# Reshaping a nanobody against YoeB

A tryptophan sits in a loop of YoeB, an mRNA interferase from Lactobacillaceae, with a tyrosine two residues along. Our starting nanobody is modelled against this aromatic patch and the strands nearby. All structures and changes in binding here come from computation, not measurement.

Target: MFNVKERRILKKHIKNLKSASLYKTYRKIHNKLETDPLIRTHHFELLAKRGVKPPVYSKRISQDNRIVYSVDLKSKEVIIFSAWWHYSSGNQSLIHNKI

Starting nanobody: QVQLQESGGGLVQAGGSLRLSCAASGRTFSSLSMGWFRQAPGKEREFVTAILAIGGYTNYADSVKGRFTISRDNAKNTAYLQMNSLKPEDTAVYYCAGRRMKIIDSESDVDYWGQGTQVTVSS

Modelled complex:
């Protein structure tokens, strides 16, 4: 089991998630982080890995919104940096697709 | 789709400080990892530092650790490079770099380049 910690900014993000009807999805992902933070679900992506720092990953809460977290396998600690991080794919803007 | 514009370059004496800015135009700065590269005359462009789009994860070239600090201000769509304790060997054209989501580790990672700004450190 992993100890999952949320940074203070997540208080604001949780308000946003509730307003967007995404809080249940966030809780499902959060619970999975306690048991298997590296399971390849919800469009699991590696964002950064270098040196002795814990790697940083993302999972998708919705098509355009991501949860971003680090995983320290030695201490069995997960730190959630954000649950309100928007990433625009090519299908969200016709202006982007025209180029 | 993202344009990067550096500013803040110039001439400075050794031991001095300088802050470079990189303003991003376009959209989605908050999902853009930022970095700085530099190219001295007659040398290949080299990695200086990068900051992940979110979470504060940074990395630095060994030659600048402890002297340079990368930061970002998402409200201003701007990344910064604070350069302290400058040495003549820091003289180079400094390039702002952007990558969607993932951290920048090398030139091949870069999606968007700035035009460069000259930093000259006199002895």
């Amino acid at each position: 089991m992993f100890n999952v910690k949320e940074r203070r900014i997540l208080k604001k993000h949780i308000k946003n998630l509730k307003s967007a009807s995404l809080y249940k999805t966030y809780r499902k992902i959060h619970n999975k982080l306690e048991t298997d933070p590296l399971i390849r679900t919800h469009h699991f992506e590696l964002l950064a890995k270098r040196g002795v720092k814990p790697p940083v990953y993302s999972k998708r809460i919705s098509q355009d919104n991501r949860i971003v977290y680090s995983v320290d396998l030695k201490s069995k600690e997960v730190i959630i940096f954000s649950a309100w991080w928007h990433y625009s794919s090519g299908n969200q803007s016709l202006i982007h697709n025209k180029i | 789709q993202v344009q990067l514009q550096e500013s803040g370059g110039g001439l400075v004496q050794a031991g001095g400080s300088l802050r470079l800015s990189c303003a991003a135009s376009g959209r989605t700065f908050s999902s853009l990892s930022m970095g700085w590269f530099r190219q001295a005359p007659g040398k290949e462009r080299e990695f200086v530092t990068a900051i992940l789009a979110i979470g504060g994860y940074t990395n630095y070239a060994d030659s600048v650790k402890g002297r340079f600090t990368i930061s970002r201000d998402n409200a201003k769509n701007t990344a910064y490079l604070q350069m302290n304790s400058l040495k003549p060997e820091d003289t180079a054209v400094y390039y702002c770099a952007g990558r969607r989501m993932k951290i920048i580790d090398s030139e091949s990672d870069v999606d968007y380049w700035g035009q460069g700004t000259q930093v000259t450190v006199s002895s």

Residues are numbered sequentially along each chain, not by an antibody scheme. The binder's CDR1 starts beside target W85 and Y87, CDR2 covers strand residues including L47 and V56, and CDR3 runs alongside L47. Each round makes replacements in the parent, the best design so far, and is compared with it.

## Round 1: T28S+G55P

What do a smaller CDR1 residue and a CDR2 proline do?

Prediction: The pair ranks higher and becomes the parent. Binder G55 gives a backbone hydrogen bond to target R7, whereas proline lays its ring against target V56 and F81. Binder S28 only grazes target S89, and binder Y57 loses its contacts with target A48 and R50. The new nonpolar packing may explain the gain, though neither replacement is tested alone.

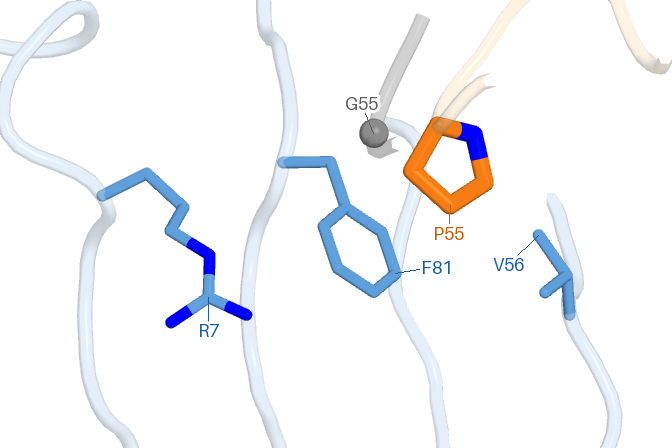
G55P near target R7, V56 and F81, with the old side chain gray, the new one orange and target residues blue. The close-ups each come from a single predicted structure, whose polar contacts are dashed; the text goes by what most predictions agree on, which may be fewer bonds.

## Round 2: R100N

Does trading a CDR3 arginine for a neutral amide matter?

Prediction: The ranking is about level, so the parent stays. Binder R100 has no consistent contact, and asparagine merely brushes target Y87. A new hydrogen bond from binder S28 to the backbone of target H86 brings no evident benefit.

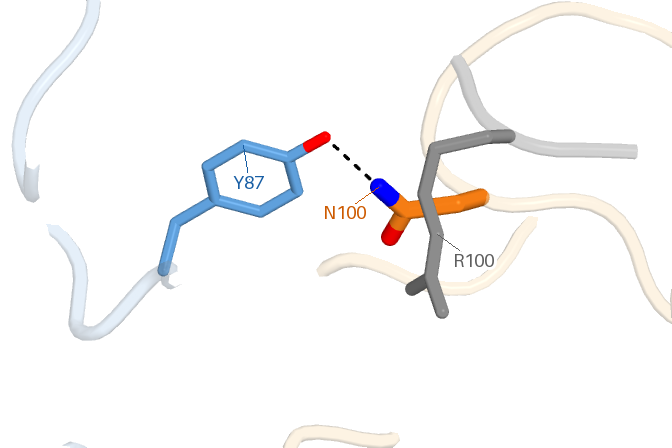
R100N beside target Y87.

## Round 3: R27P+P55Y

What if CDR1 gains a proline and CDR2 swaps its own for tyrosine?

Prediction: This variant is predicted to bind far worse and is dropped. In the parent, binder R27 hydrogen-bonds to the backbone of target G90, and binder P55 rests on target V56 and F81. Proline cannot donate that bond, and tyrosine may be too large, but without a reliable pose both explanations are guesses.

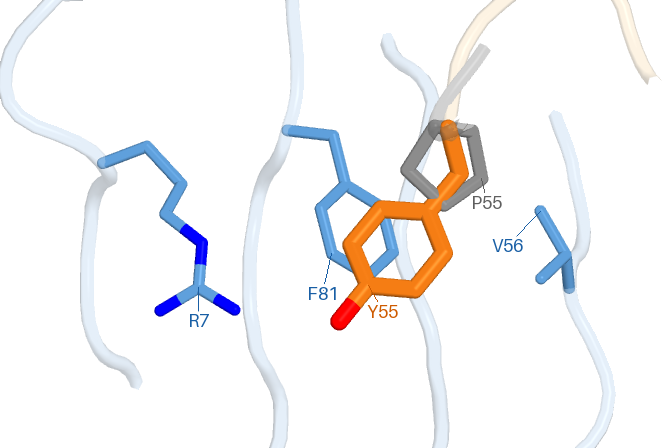
P55Y, with the variant laid onto the parent's pose, near target R7, V56 and F81.

## Round 4: P55G+M101I

How does restoring glycine combine with a branched residue in CDR3?

Prediction: The score scarcely moves, and the parent is kept. Binder G55 regains its bond to target R7, and binder Y57 recovers target A48 and R50. At binder 101, isoleucine keeps target W85 and adds Y87, but loses methionine's reach to L47 and R66. Gains and losses may cancel.

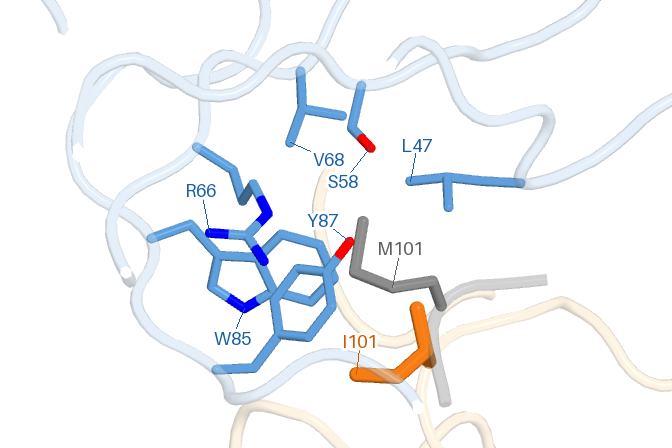
M101I among target L47, R66, W85 and Y87.

## Round 5: Y57V

What happens when valine replaces this CDR2 tyrosine?

Prediction: The design ranks lower and is set aside. Binder Y57 lies against target K53 and V56, while valine touches V52 instead. A broad ring probably covers the lysine's hydrocarbon stem and the nearby valine in a way a short branch cannot.

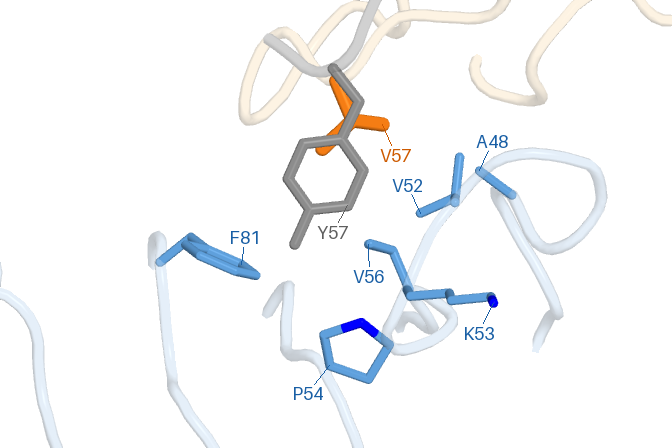
Y57V near target V52, K53 and V56.

## Round 6: L52F

How does an aromatic ring compare with leucine in CDR2?

Prediction: It is far inferior by the score, so leucine stays. Both side chains touch target L47, A48 and V56. With phenylalanine, however, binder I54 loses target S82, and binder P55 loses target V56 and F81. The extra bulk seems to lever its neighbors off the surface.

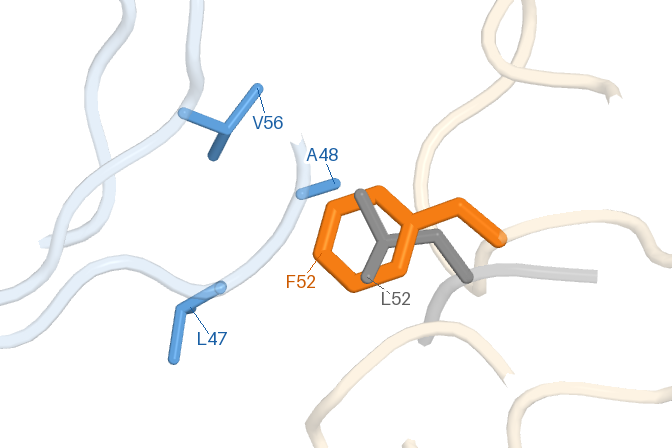
L52F against target L47, A48 and V56.

## Round 7: S28L

What does a larger, nonpolar residue do here in CDR1?

Prediction: There is no real change in rank, and the parent stands. Binder S28 skims target S89, whereas leucine leans on target Y87. That contact alone appears to be worth little.

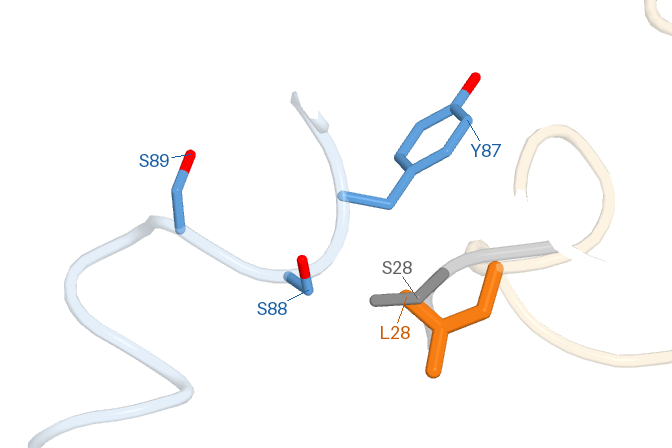
S28L near target Y87, S88 and S89.

## Round 8: S31I

And a nonpolar replacement further along CDR1?

Prediction: S31I is predicted to bind better and is carried forward. The parent's serine touches target W85, while isoleucine contacts both W85 and Y87, plausibly giving the rings a better hydrophobic partner. The pose also shifts, bringing binder R100 near the like charge of target R66.

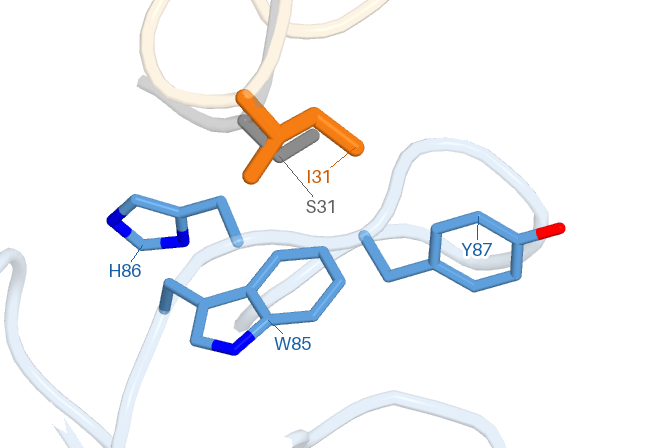
S31I beside target W85, H86 and Y87.

## Round 9: Y57G

What follows from removing this CDR2 side chain entirely?

Prediction: The variant ranks lower and is discarded. Binder G57 hardly reaches target V52, and the tyrosine's contacts with target K53 and V56 vanish. In the shifted pose, binder N59 meets target G51 and binder R100 leaves target R66, but these apparently cannot make up for the ring.

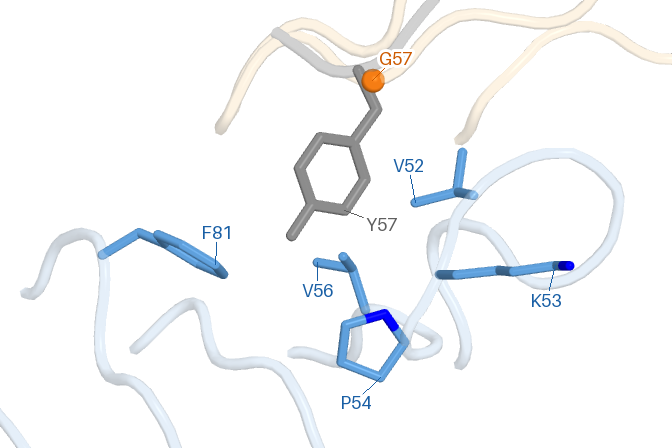
Y57G near target V52, K53 and V56.

## Round 10: Y57G+I103L

Does that glycine behave differently alongside a CDR3 leucine?

Prediction: The pair is also inferior by the score, leaving the parent in place. Binder L103 keeps isoleucine's backbone hydrogen bond with target L47 and its contact with A48. The pose shifts and the binder picks up contacts with target W85 and F81, yet the missing tyrosine remains the likely cost.

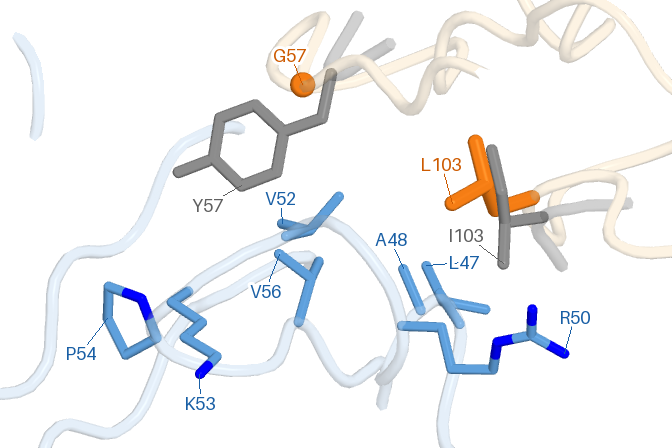
I103L and Y57G near target L47, A48, K53 and V56.

## Round 11: S28A+P55S

How do two small residues fare, one each in CDR1 and CDR2?

Prediction: They rank far lower and are not kept. The parent's S28 only skirts target H86 and S88, while its P55 sits on target V56 and F81. Polar serine may suit that greasy spot poorly, but the pose is too uncertain to tell, and both positions change at once.

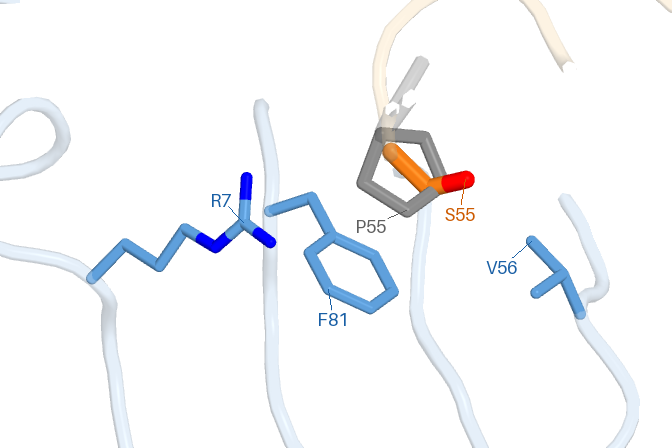
P55S near target R7, V56 and F81.

## Round 12: Y57E

What about an acid facing the target's lysine?

Prediction: Glutamate is predicted to bind far worse, so tyrosine remains. In a shifted pose, binder E57 forms a salt bridge with target K53 and touches R50, but gives up V56. An exposed charge pair probably cannot repay the lost ring packing and the cost of stripping water from the acid.

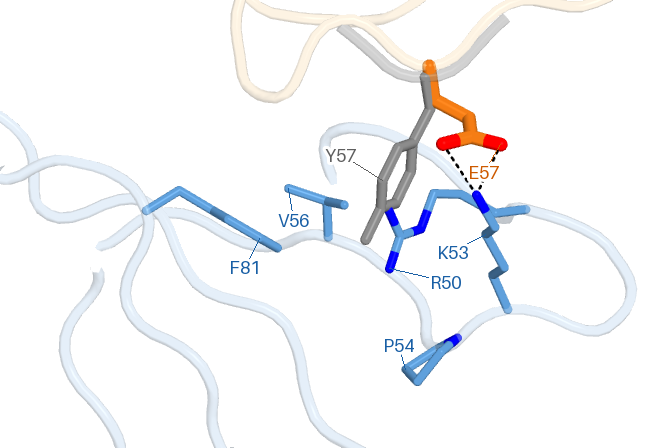
Y57E near target R50, K53 and V56.

## Round 13: I31V+R100V

What do valines in CDR1 and CDR3 bring?

Prediction: The result is roughly a tie, and the parent holds. Binder V31 keeps target W85 but loses Y87. Binder V100 sheds the arginine's contact with Y87 and its closeness to target R66, finding no stable partner. As the pose shifts, binder S28 meets target L94 and binder I54 meets W85. Relieved repulsion may offset lost packing.

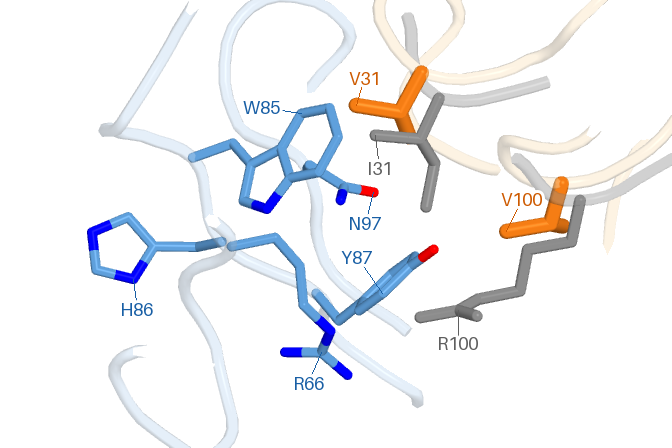
R100V and I31V near target R66, W85 and Y87.

## Round 14: I54W

How does the largest side chain do at this CDR2 position?

Prediction: It ranks far lower and is abandoned. Tryptophan retains isoleucine's contacts with target V68 and S82 and adds L47, but the pose moves and binder P55 comes off target V56 and F81. As with L52F, bulk appears to disturb the surrounding fit.

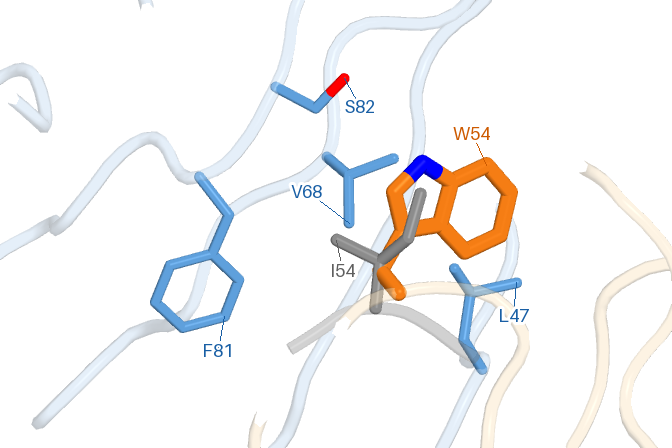
I54W among target L47, V68, F81 and S82.

## Round 15: S28D+R100I

What happens with an acid in CDR1 and isoleucine in CDR3?

Prediction: The pair is superior by the score and becomes the parent. Where serine made glancing contact, binder D28 nestles against target Y87, S93 and L94 and hydrogen-bonds to the L94 backbone. Binder I100 meets target L94 and K98, ending the arginine's like-charge encounter with R66. With the pose shifted, binder I31 and M101 reach target I95, and M101 also reaches I99.

Engaging this helix probably helps, though the credit cannot be divided. Removing the arginine brought no gain in rounds 2 or 13.

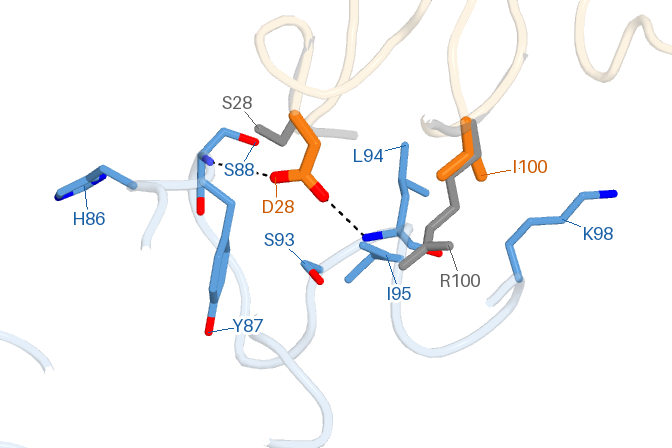
S28D and R100I near target Y87, S93, L94 and K98.

## Round 16: K102W+D105V

What if two charged CDR3 residues turn hydrophobic?

Prediction: The variant is predicted to bind far worse and is rejected. Binder K102 forms a salt bridge with target E45 and touches L47. Tryptophan loses that bridge and, in a different pose, contacts target L47, R66, V68, H86 and I95. Binder 105 has no lasting contact either way. The lost bridge and rearrangement may be responsible, but neither replacement is isolated.

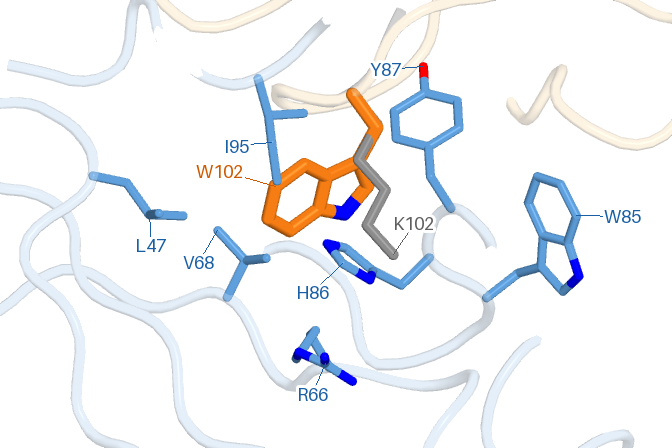
K102W, with the old binder laid onto the new pose, near target L47, R66, V68, H86 and I95.

## The resulting design

The best design comes from round 15 and carries T28D+S31I+G55P+R100I relative to the start. It ranks far higher than the starting nanobody, and its interface is modelled with confidence.

Final nanobody: QVQLQESGGGLVQAGGSLRLSCAASGRDFSILSMGWFRQAPGKEREFVTAILAIPGYTNYADSVKGRFTISRDNAKNTAYLQMNSLKPEDTAVYYCAGRIMKIIDSESDVDYWGQGTQVTVSS

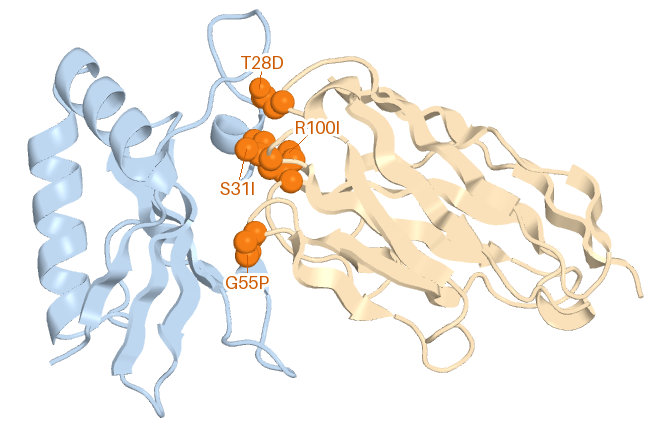
The whole final complex, with the target pale blue, the binder pale orange and side chains that differ from the start as orange spheres.

## What YoeB wants from a binder

Over the target's strands, the predictions favor a compact, nonpolar CDR2: binder L52 on target L47, A48 and V56, binder I54 on V68 and S82, and binder P55 on V56 and F81. Binder 57 does best as tyrosine, covering target K53 and V56.

Around target W85 and the helix bearing L94, I95 and K98, they favor aliphatic side chains: binder I31, I100 and M101. Polar contacts complete the modelled interface. Binder R27 and D28 bond to the backbone of target Q92 and L94, and binder I103 pairs backbones with target L47. Binder K102 and D111 form salt bridges with target E45 and K98, respectively.

The predictions argue against large aromatics at binder 52 and 54, and against small or acidic residues at 57. Tyrosine or serine at 55, proline at 27 and tryptophan at 102 are suspect too, though each appears only in a pair. A new contact seems to be a poor trade when it unseats those around it.